# A minibinder against dTDP-4-dehydrorhamnose 3,5-epimerase

The binder covers a patch of β-strands and neighbouring loops on dTDP-4-dehydrorhamnose 3,5-epimerase, where isoleucine and tyrosine side chains lie among charged ones. Of its two helices, helix 1 makes most of the starting contacts.

Target sequence: MLKFNKIETILEGAFIIEPVIFYDERGFFMETYNKKEFNKIGLNVDFVQDNHSKSSKGVLRGLHFQSKHSQGKLVRVIKGRVFDVAVDIRVGSPSFGQYYGVELSEKNKRMFYIPKGFAHGFLALEETEFVYKTTDYYYSAYDRGIRWNDPDINIKWPLDKIEDSRLIISEKDSKLPFLKDIELPFKYEK

Starting binder: SEEERRRLEKSLEAAKGSIKVEKRFLRIKEEQGGATEEDKEQVREVIREYKAQYRELRRELRAVQ

Backbone model:
């Protein structure tokens, strides 16, 4: 019996993982990472760093990537709810510039795997505690991004689920370049 | 314009992909014995939301053609 259900998205290499949950009178138990079980569903990567953040409702972070030491990310929400987004930025990919977005929440317990060569961001739909594993370390010198409202990616952020006066974006993220103005170091390999 | 058409087509593909993923989750929950009717209905509601988004995007695409 598998401990994780995996579903492919329209972005090759990015997939949603739903853990199998065991309930009893005390609450629940689930594994959120198990290397052996992840290998069974075709995810054979090594995670080297775990991160935890807290975001107020209306916070938008991203779209981020590292230009060197690119990170695969396994993302989940332990409290609250986000609209989570991956963008394929591998030059030559058939889905280059295409996004996929999914709601991750405390309630649905879904995880999103975002491979190397993707940009990542999210909109907090509630106050959220967001945790994720990465396949490489953080390097501030290589931290890069794409503006959240890029017209060519055209992400349909569910802004109706928050009030517009409560959209909160850091100064850094609000000034990120558009996709067309960025040189990207990732090449798509078949 | 051609640029507007391409942008809308990308958004349509994203919504279509989301519908496909949610339908697969619903199937998994229907095949597994542990999912409640509430769990399944929550997935159906999400599917309805994505289908509404898809219809709106198709309307917009026709308006620029």
């Amino acid at each position: 019996m598998l401990k994780f259900n995996k579903i492919e998205t329209i972005l090759e290499g990015a997939f949603i993982i739903e853990p199998v949950i065991f309930y009893d009178e005390r609450g629940f138990f689930m594994e959120t990472y198990n290397k052996k079980e992840f290998n069974k569903i075709g995810l054979n990567v090594d995670f080297v760093q775990d991160n935890h953040s807290k975001s107020s409702k209306g916070v938008l972070r991203g779209l981020h990537f590292q230009s060197k030491h690119s990170q695969g990310k396994l993302v989940r929400v332990i409290k609250g709810r986000v609209f989570d987004v991956a963008v394929d930025i591998r030059v030559g990919s058939p889905s280059f510039g295409q996004y996929y977005g999914v709601e991750l929440s405390e309630k649905n317990k879904r995880m999103f795997y975002i491979p190397k060569g993707f940009a990542h961001g999210f909109l907090a739909l509630e106050e959220t505690e967001f945790v994720y594993k990465t396949t490489d370390y953080y390097y501030s010198a290589y931290d890069r991004g794409i503006r959240w409202n890029d017209p060519d990616i055209n992400i349909k952020w569910p802004l109706d689920k928050i009030e517009d006066s409560r959209l909160i974006i850091s100064e850094k993220d609000s000034k990120l370049p558009f996709l067309k103005d960025i040189e990207l170091p990732f090449k798509y390999e078949k | 314009s051609e640029e507007e058409r391409r942008r809308l087509e990308k958004s349509l593909e994203a919504a279509k992909g989301s519908i496909k993923v949610e339908k697969r989750f619903l199937r998994i929950k229907e095949e597994q014995g542990g999912a409640t009717e509430e769990d399944k209905e929550q997935v159906r509601e999400v599917i309805r939301e994505y289908k509404a988004q898809y219809r709106e995007l198709r309307r917009e695409l026709r308006a620029v053609q």

All structures here are predicted, and the binding outcomes are computed from them rather than measured. Each candidate is made from and compared with the template, the best design up to that point. Residues belong to the binder unless marked as the target's.

## Along the target's strands and loops

S18N, in helix 1, makes predicted binding much weaker. S18 only grazes target Y100 and G101, and the candidate has no reliable placement on the target. The larger amide may fit poorly so close to the strand.

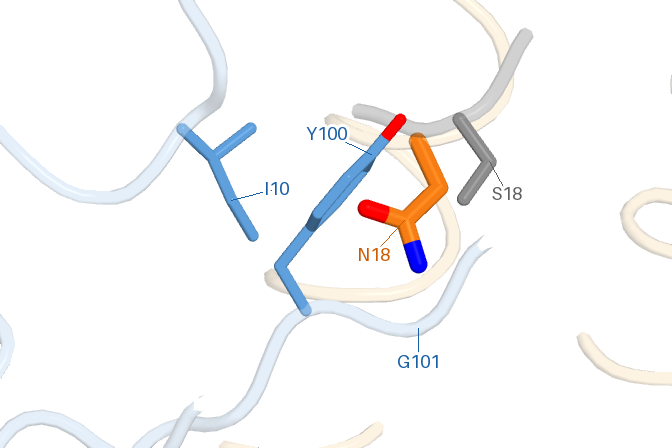
S18N near target I10, Y100 and G101, with the old side chain gray, the new one orange and target residues blue. In every panel, a dashed line is a polar contact in that particular model; only those that persist from model to model count as bonds in the text.

S11E is expected to hurt. S11, in helix 1, hydrogen-bonds to target N154, including its backbone, whereas the glutamate candidate's pose is uncertain. A long, charged side chain probably suits this close approach to the loop poorly.

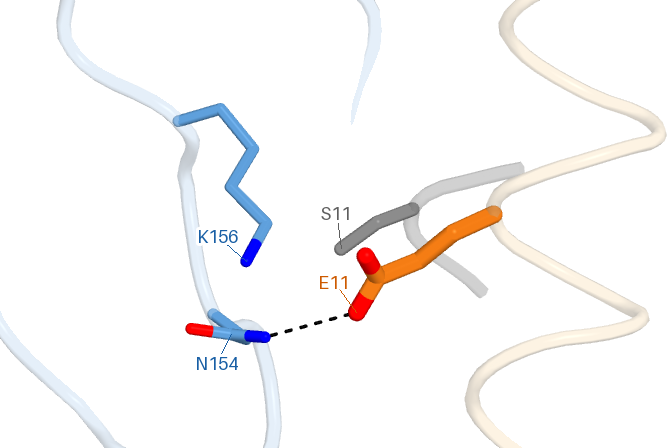
S11E beside target N154 and K156.

With Q53Y, in helix 2, predicted binding is weaker. Q53 makes only marginal contact with target K156, and the tyrosine candidate cannot be placed with confidence. So slight a contact does not explain the loss.

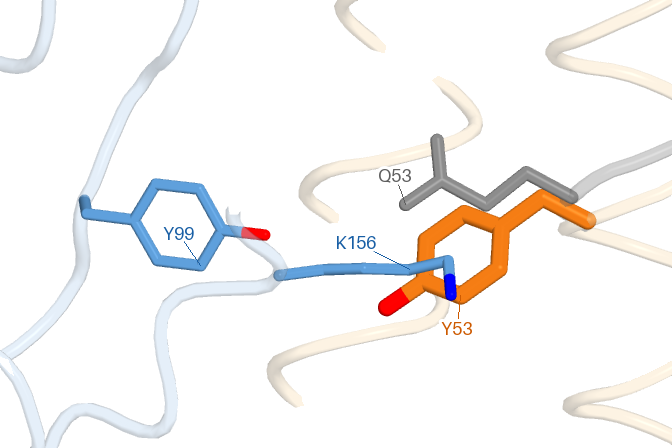
Q53Y with target Y99 and K156.

E13R gives much stronger predicted binding and becomes the template. E13, in helix 1, just brushes target I10 and Q98, while arginine lies against that glutamine and hydrogen-bonds to it. Its reach and hydrogen-bond donors plausibly account for the gain. Elsewhere, K10 gains contact with target G97 and a hydrogen bond to the backbone of target D152, Q42 bonds to target K107, and V21 loses its packing against target Y100.

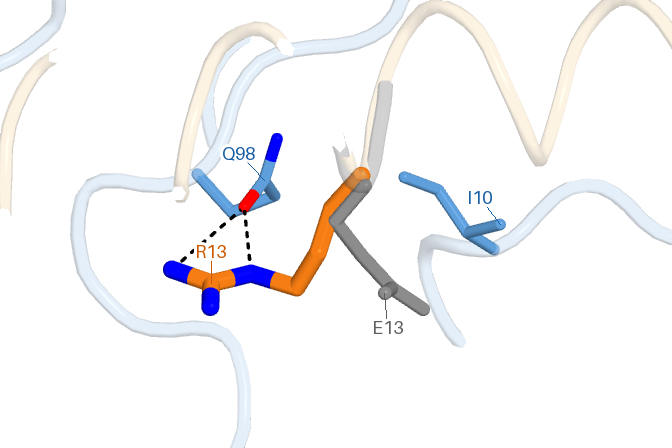
E13R beside target I10 and Q98.

## The patch around target I7 and R110

Together, L8K/E22R/F25N/E49I are expected to hurt greatly. In the template, E22 and E49 form salt bridges with target R110 and K161 respectively, F25 rests against target I7, I16, E18 and R110, and L8 skims target N154. No dependable pose emerges. Losing both acids and a hydrophobic ring is a likely cause, but the replacements cannot be judged separately.

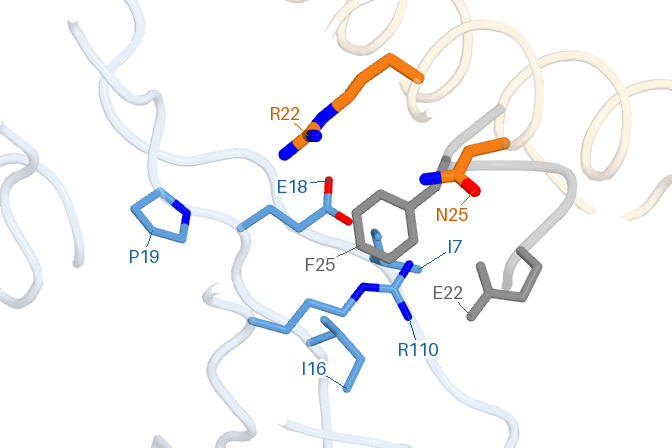
F25N and E22R among target I7, I16, E18 and R110.

Predicted binding is much stronger with F25I, which is carried forward. At this helix 1 site, isoleucine keeps the ring's contacts with target I7 and E18 and gives up those with target I16 and R110. V21 now nestles against target T9 and Y100, while Q42 loses its hydrogen bond to target K107. A compact hydrophobic side chain may let the helix settle better, even though it touches less of the target itself.

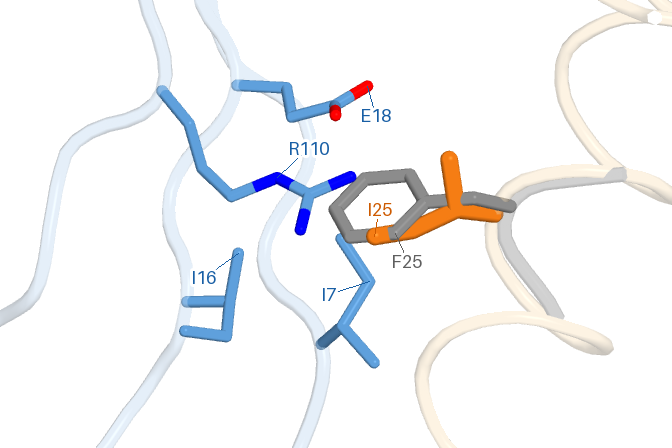
F25I with target I7, I16, E18 and R110.

E22Q weakens predicted binding sharply. The salt bridge from E22 to target R110 is no longer possible, and the pose becomes uncertain. Glutamine is nearly the same size as glutamate, which suggests that the charge matters.

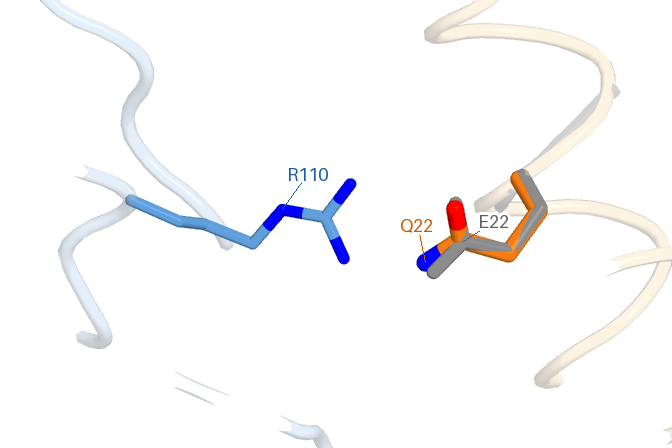
E22Q overlaid on the template's pose, near target R110.

## Helix 2 and the strand around target Y100

Y50Q is expected to hurt. Y50, in helix 2, lightly touches target F83, G101 and V102, whereas glutamine holds no consistent target contact. R7 gains a salt bridge with target D152, but this does not offset the loss. The ring may provide useful cover for the nonpolar surface.

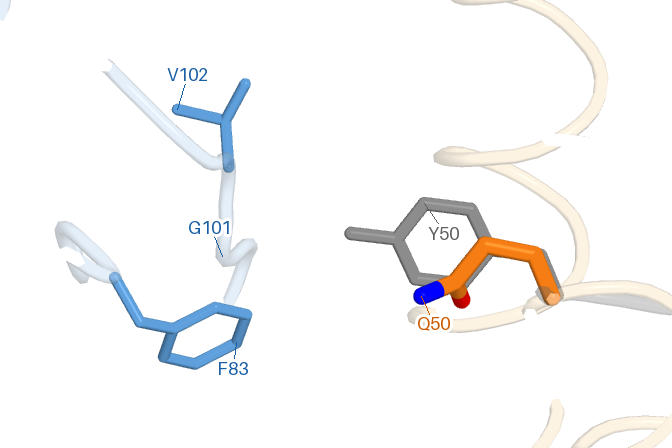
Y50Q near target F83, G101 and V102.

A14S leaves predicted binding about the same, so the template keeps alanine. Both side chains sit against target Y99 from helix 1, and serine adds a hydrogen bond to its backbone. That bond may only repay the cost of taking a hydroxyl out of water.

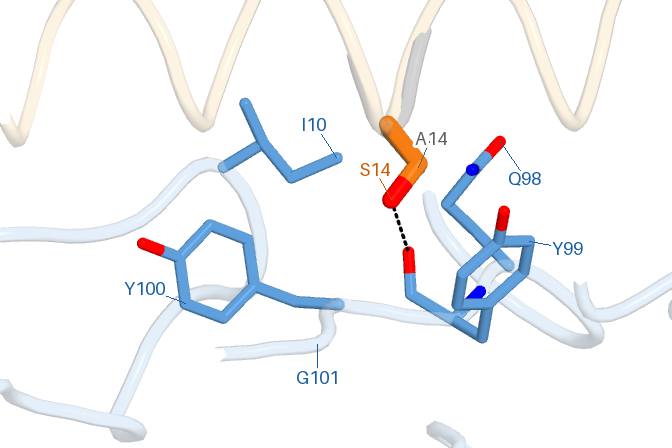
A14S beside target I10 and the strand from Q98 to G101.

## Across both helices

For R7Q/I25Y/I28H/Q42T, predicted binding is much weaker. In the template, R7 packs and hydrogen-bonds at target P151 and N154, I25 and I28 both meet target I7, and Q42 leans on target K107. The candidate has no trustworthy pose. Bulkier, more polar rings around target I7 could be responsible, though no replacement is isolated.

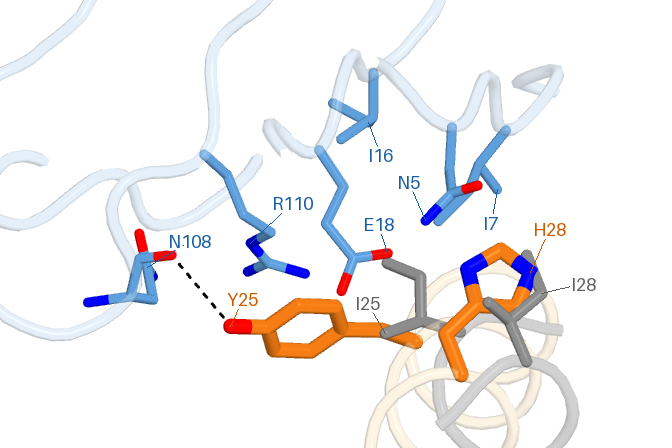
I25Y and I28H with target N5, I7, I16 and E18.

S18T makes no appreciable difference to predicted binding and is not kept. Where serine grazes target Y100 and G101, threonine hydrogen-bonds to the glycine's backbone. Taken with S18N, this suggests that the site accepts a small hydroxyl side chain more readily than an amide.

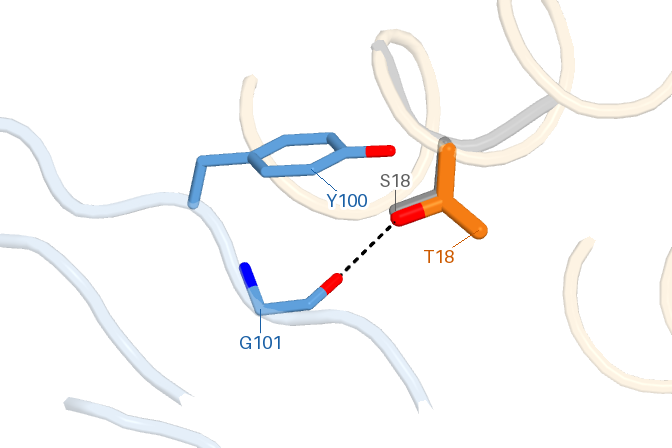
S18T next to target Y100 and G101.

Predicted binding is essentially unchanged by Q42Y, and the template stands. This helix 2 position trades packing against target K107 for hydrogen bonds to target E103 and N108, apparently an even exchange.

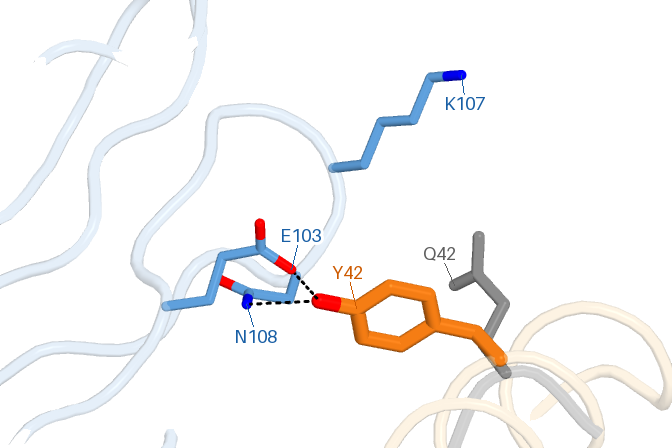
Q42Y among target E103, K107 and N108.

## Charged contacts and their neighbours

G17W/I25N/K29Y/E49K is expected to hurt badly. G17 lies close to target I10 and Y100, I25 packs against target I7 and E18, and K29 and E49 form salt bridges with target E18 and K161 respectively. The candidate cannot be reliably positioned. Crowding by tryptophan, lost hydrophobic contact and broken charge pairs may each contribute.

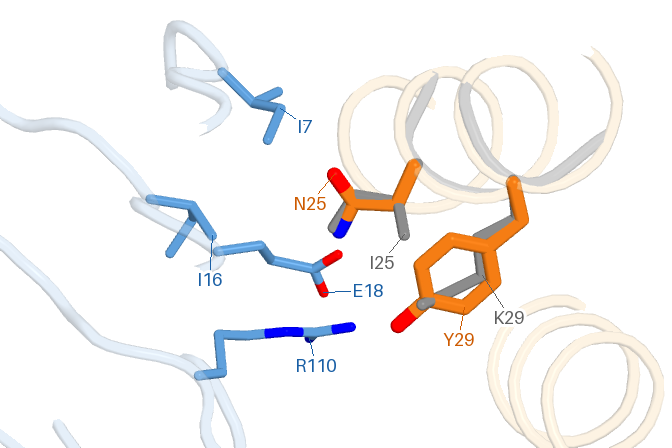
I25N and K29Y laid onto the template's pose, with target I7, I16, E18 and R110.

With E22D, predicted binding is far weaker. E22 pairs with target R110, but the aspartate candidate finds no convincing pose despite keeping the charge. Alongside E22Q, this implies that the salt bridge needs glutamate's length as well as its charge.

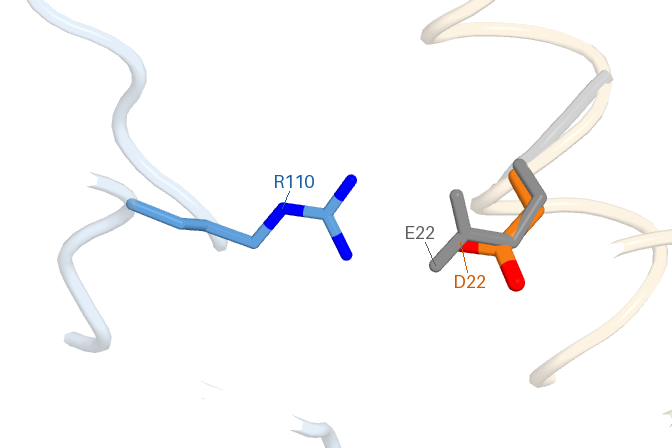
E22D superimposed on the template's pose, beside target R110.

S11A/Q32N/E38D/V46F strengthens predicted binding, and all four replacements enter the template. V46 in helix 2 has no stable target contact, while F46 reaches target E103 and R110. A11 retains serine's packing against target K156 without its hydrogen bonds to target N154, and R7 gains a salt bridge with target D152.

In the binder's loop, Q32N gives up a hydrogen bond to target N5. In helix 2, E38D reduces a salt bridge with target K107 to a glancing contact. The new packing and charge pair may outweigh these losses, but no single replacement can take the credit.

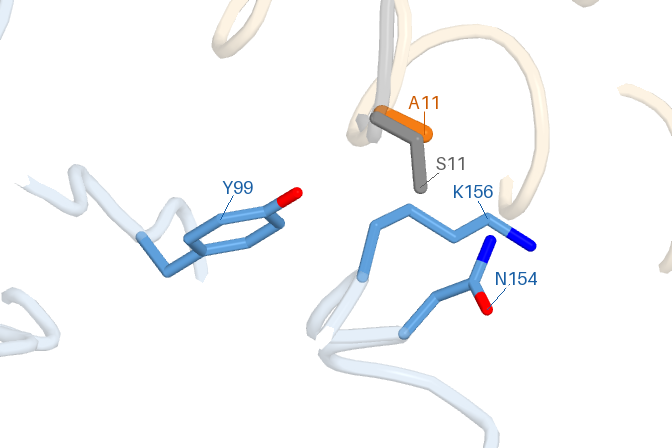
S11A with target Y99, N154 and K156.

I25N alone makes predicted binding much weaker. Isoleucine's packing against target I7 and E18 gives way to an uncertain pose. Asparagine is similar in size but polar, so this site appears to need hydrophobic character as well as compactness.

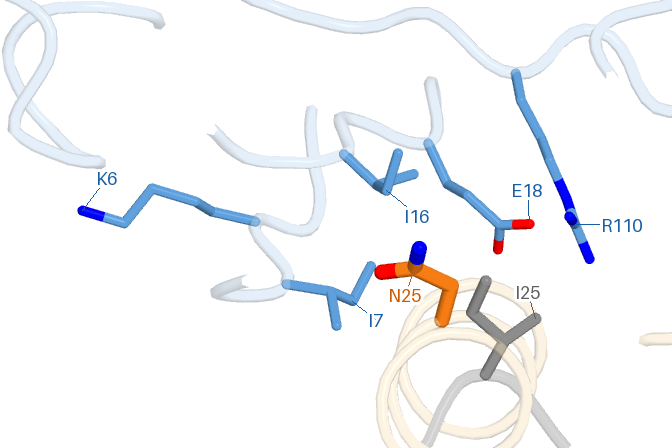
I25N overlaid on the template's pose, near target I7, I16, E18 and R110.

E22N/I25F/K29F/F46V is expected to hurt severely. It removes the side chains that form salt bridges with target R110 and E18, restores the ring at position 25, and takes away the ring resting on target E103 and R110. No reliable complex is predicted. The result agrees with the single replacements at positions 22 and 25, although each change's share is unknown.

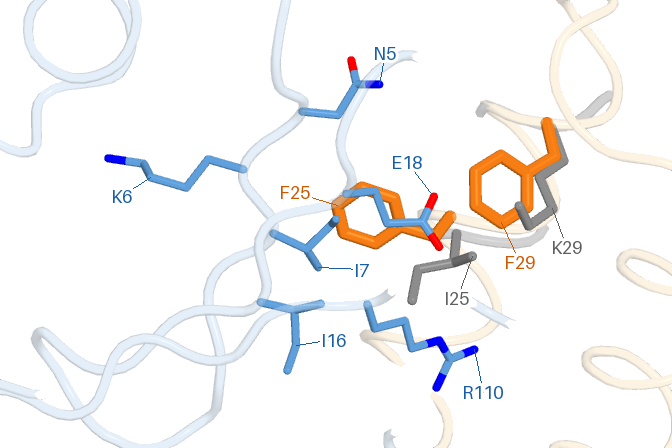
I25F and K29F laid onto the template's pose, with target N5, I7, E18 and R110.

## The whole interface

The best design in the series carries S11A/E13R/F25I/Q32N/E38D/V46F. Its predicted binding is much stronger than that of the starting binder, and its interface is modelled with confidence.

Final binder: SEEERRRLEKALRAAKGSIKVEKRILRIKEENGGATEDDKEQVREFIREYKAQYRELRRELRAVQ

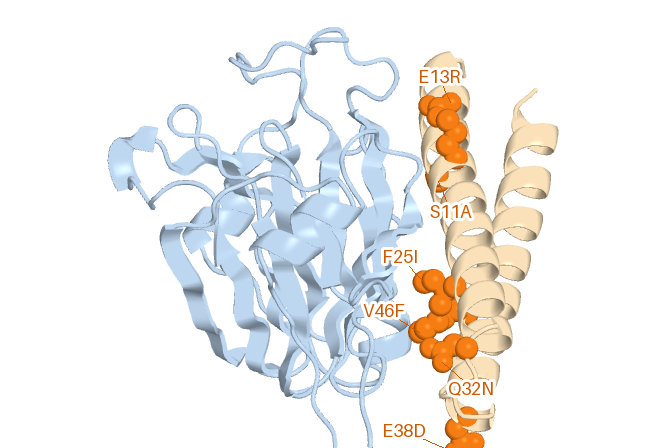
The final complex, with the target pale blue, the binder pale orange and side chains that differ from the start as orange spheres.

The predictions favor a hydrophobic face on helix 1, where V21, I25 and I28 join R24 around target I7. The clearest preferences are for compact, nonpolar isoleucine at 25, arginine at 13 to reach target Q98, and glutamate at 22 to pair with target R110. Small side chains suit the close approaches: alanine or serine at 11 and 14, and serine or threonine at 18.

In the model, R7 and K10 hold the target loop around D152, while K29 and E49 pair with target E18 and K161, though none of these positions is tested alone. On helix 2, tyrosine is preferred to glutamine at 50, and phenylalanine at 46 is favored as part of a group.

The predictions argue against neutralizing or shortening E22, placing asparagine or phenylalanine at 25, and introducing asparagine at 18, glutamate at 11 or tyrosine at 53. Extra hydrogen bonds from positions 14, 18 or 42 bring no expected gain by themselves.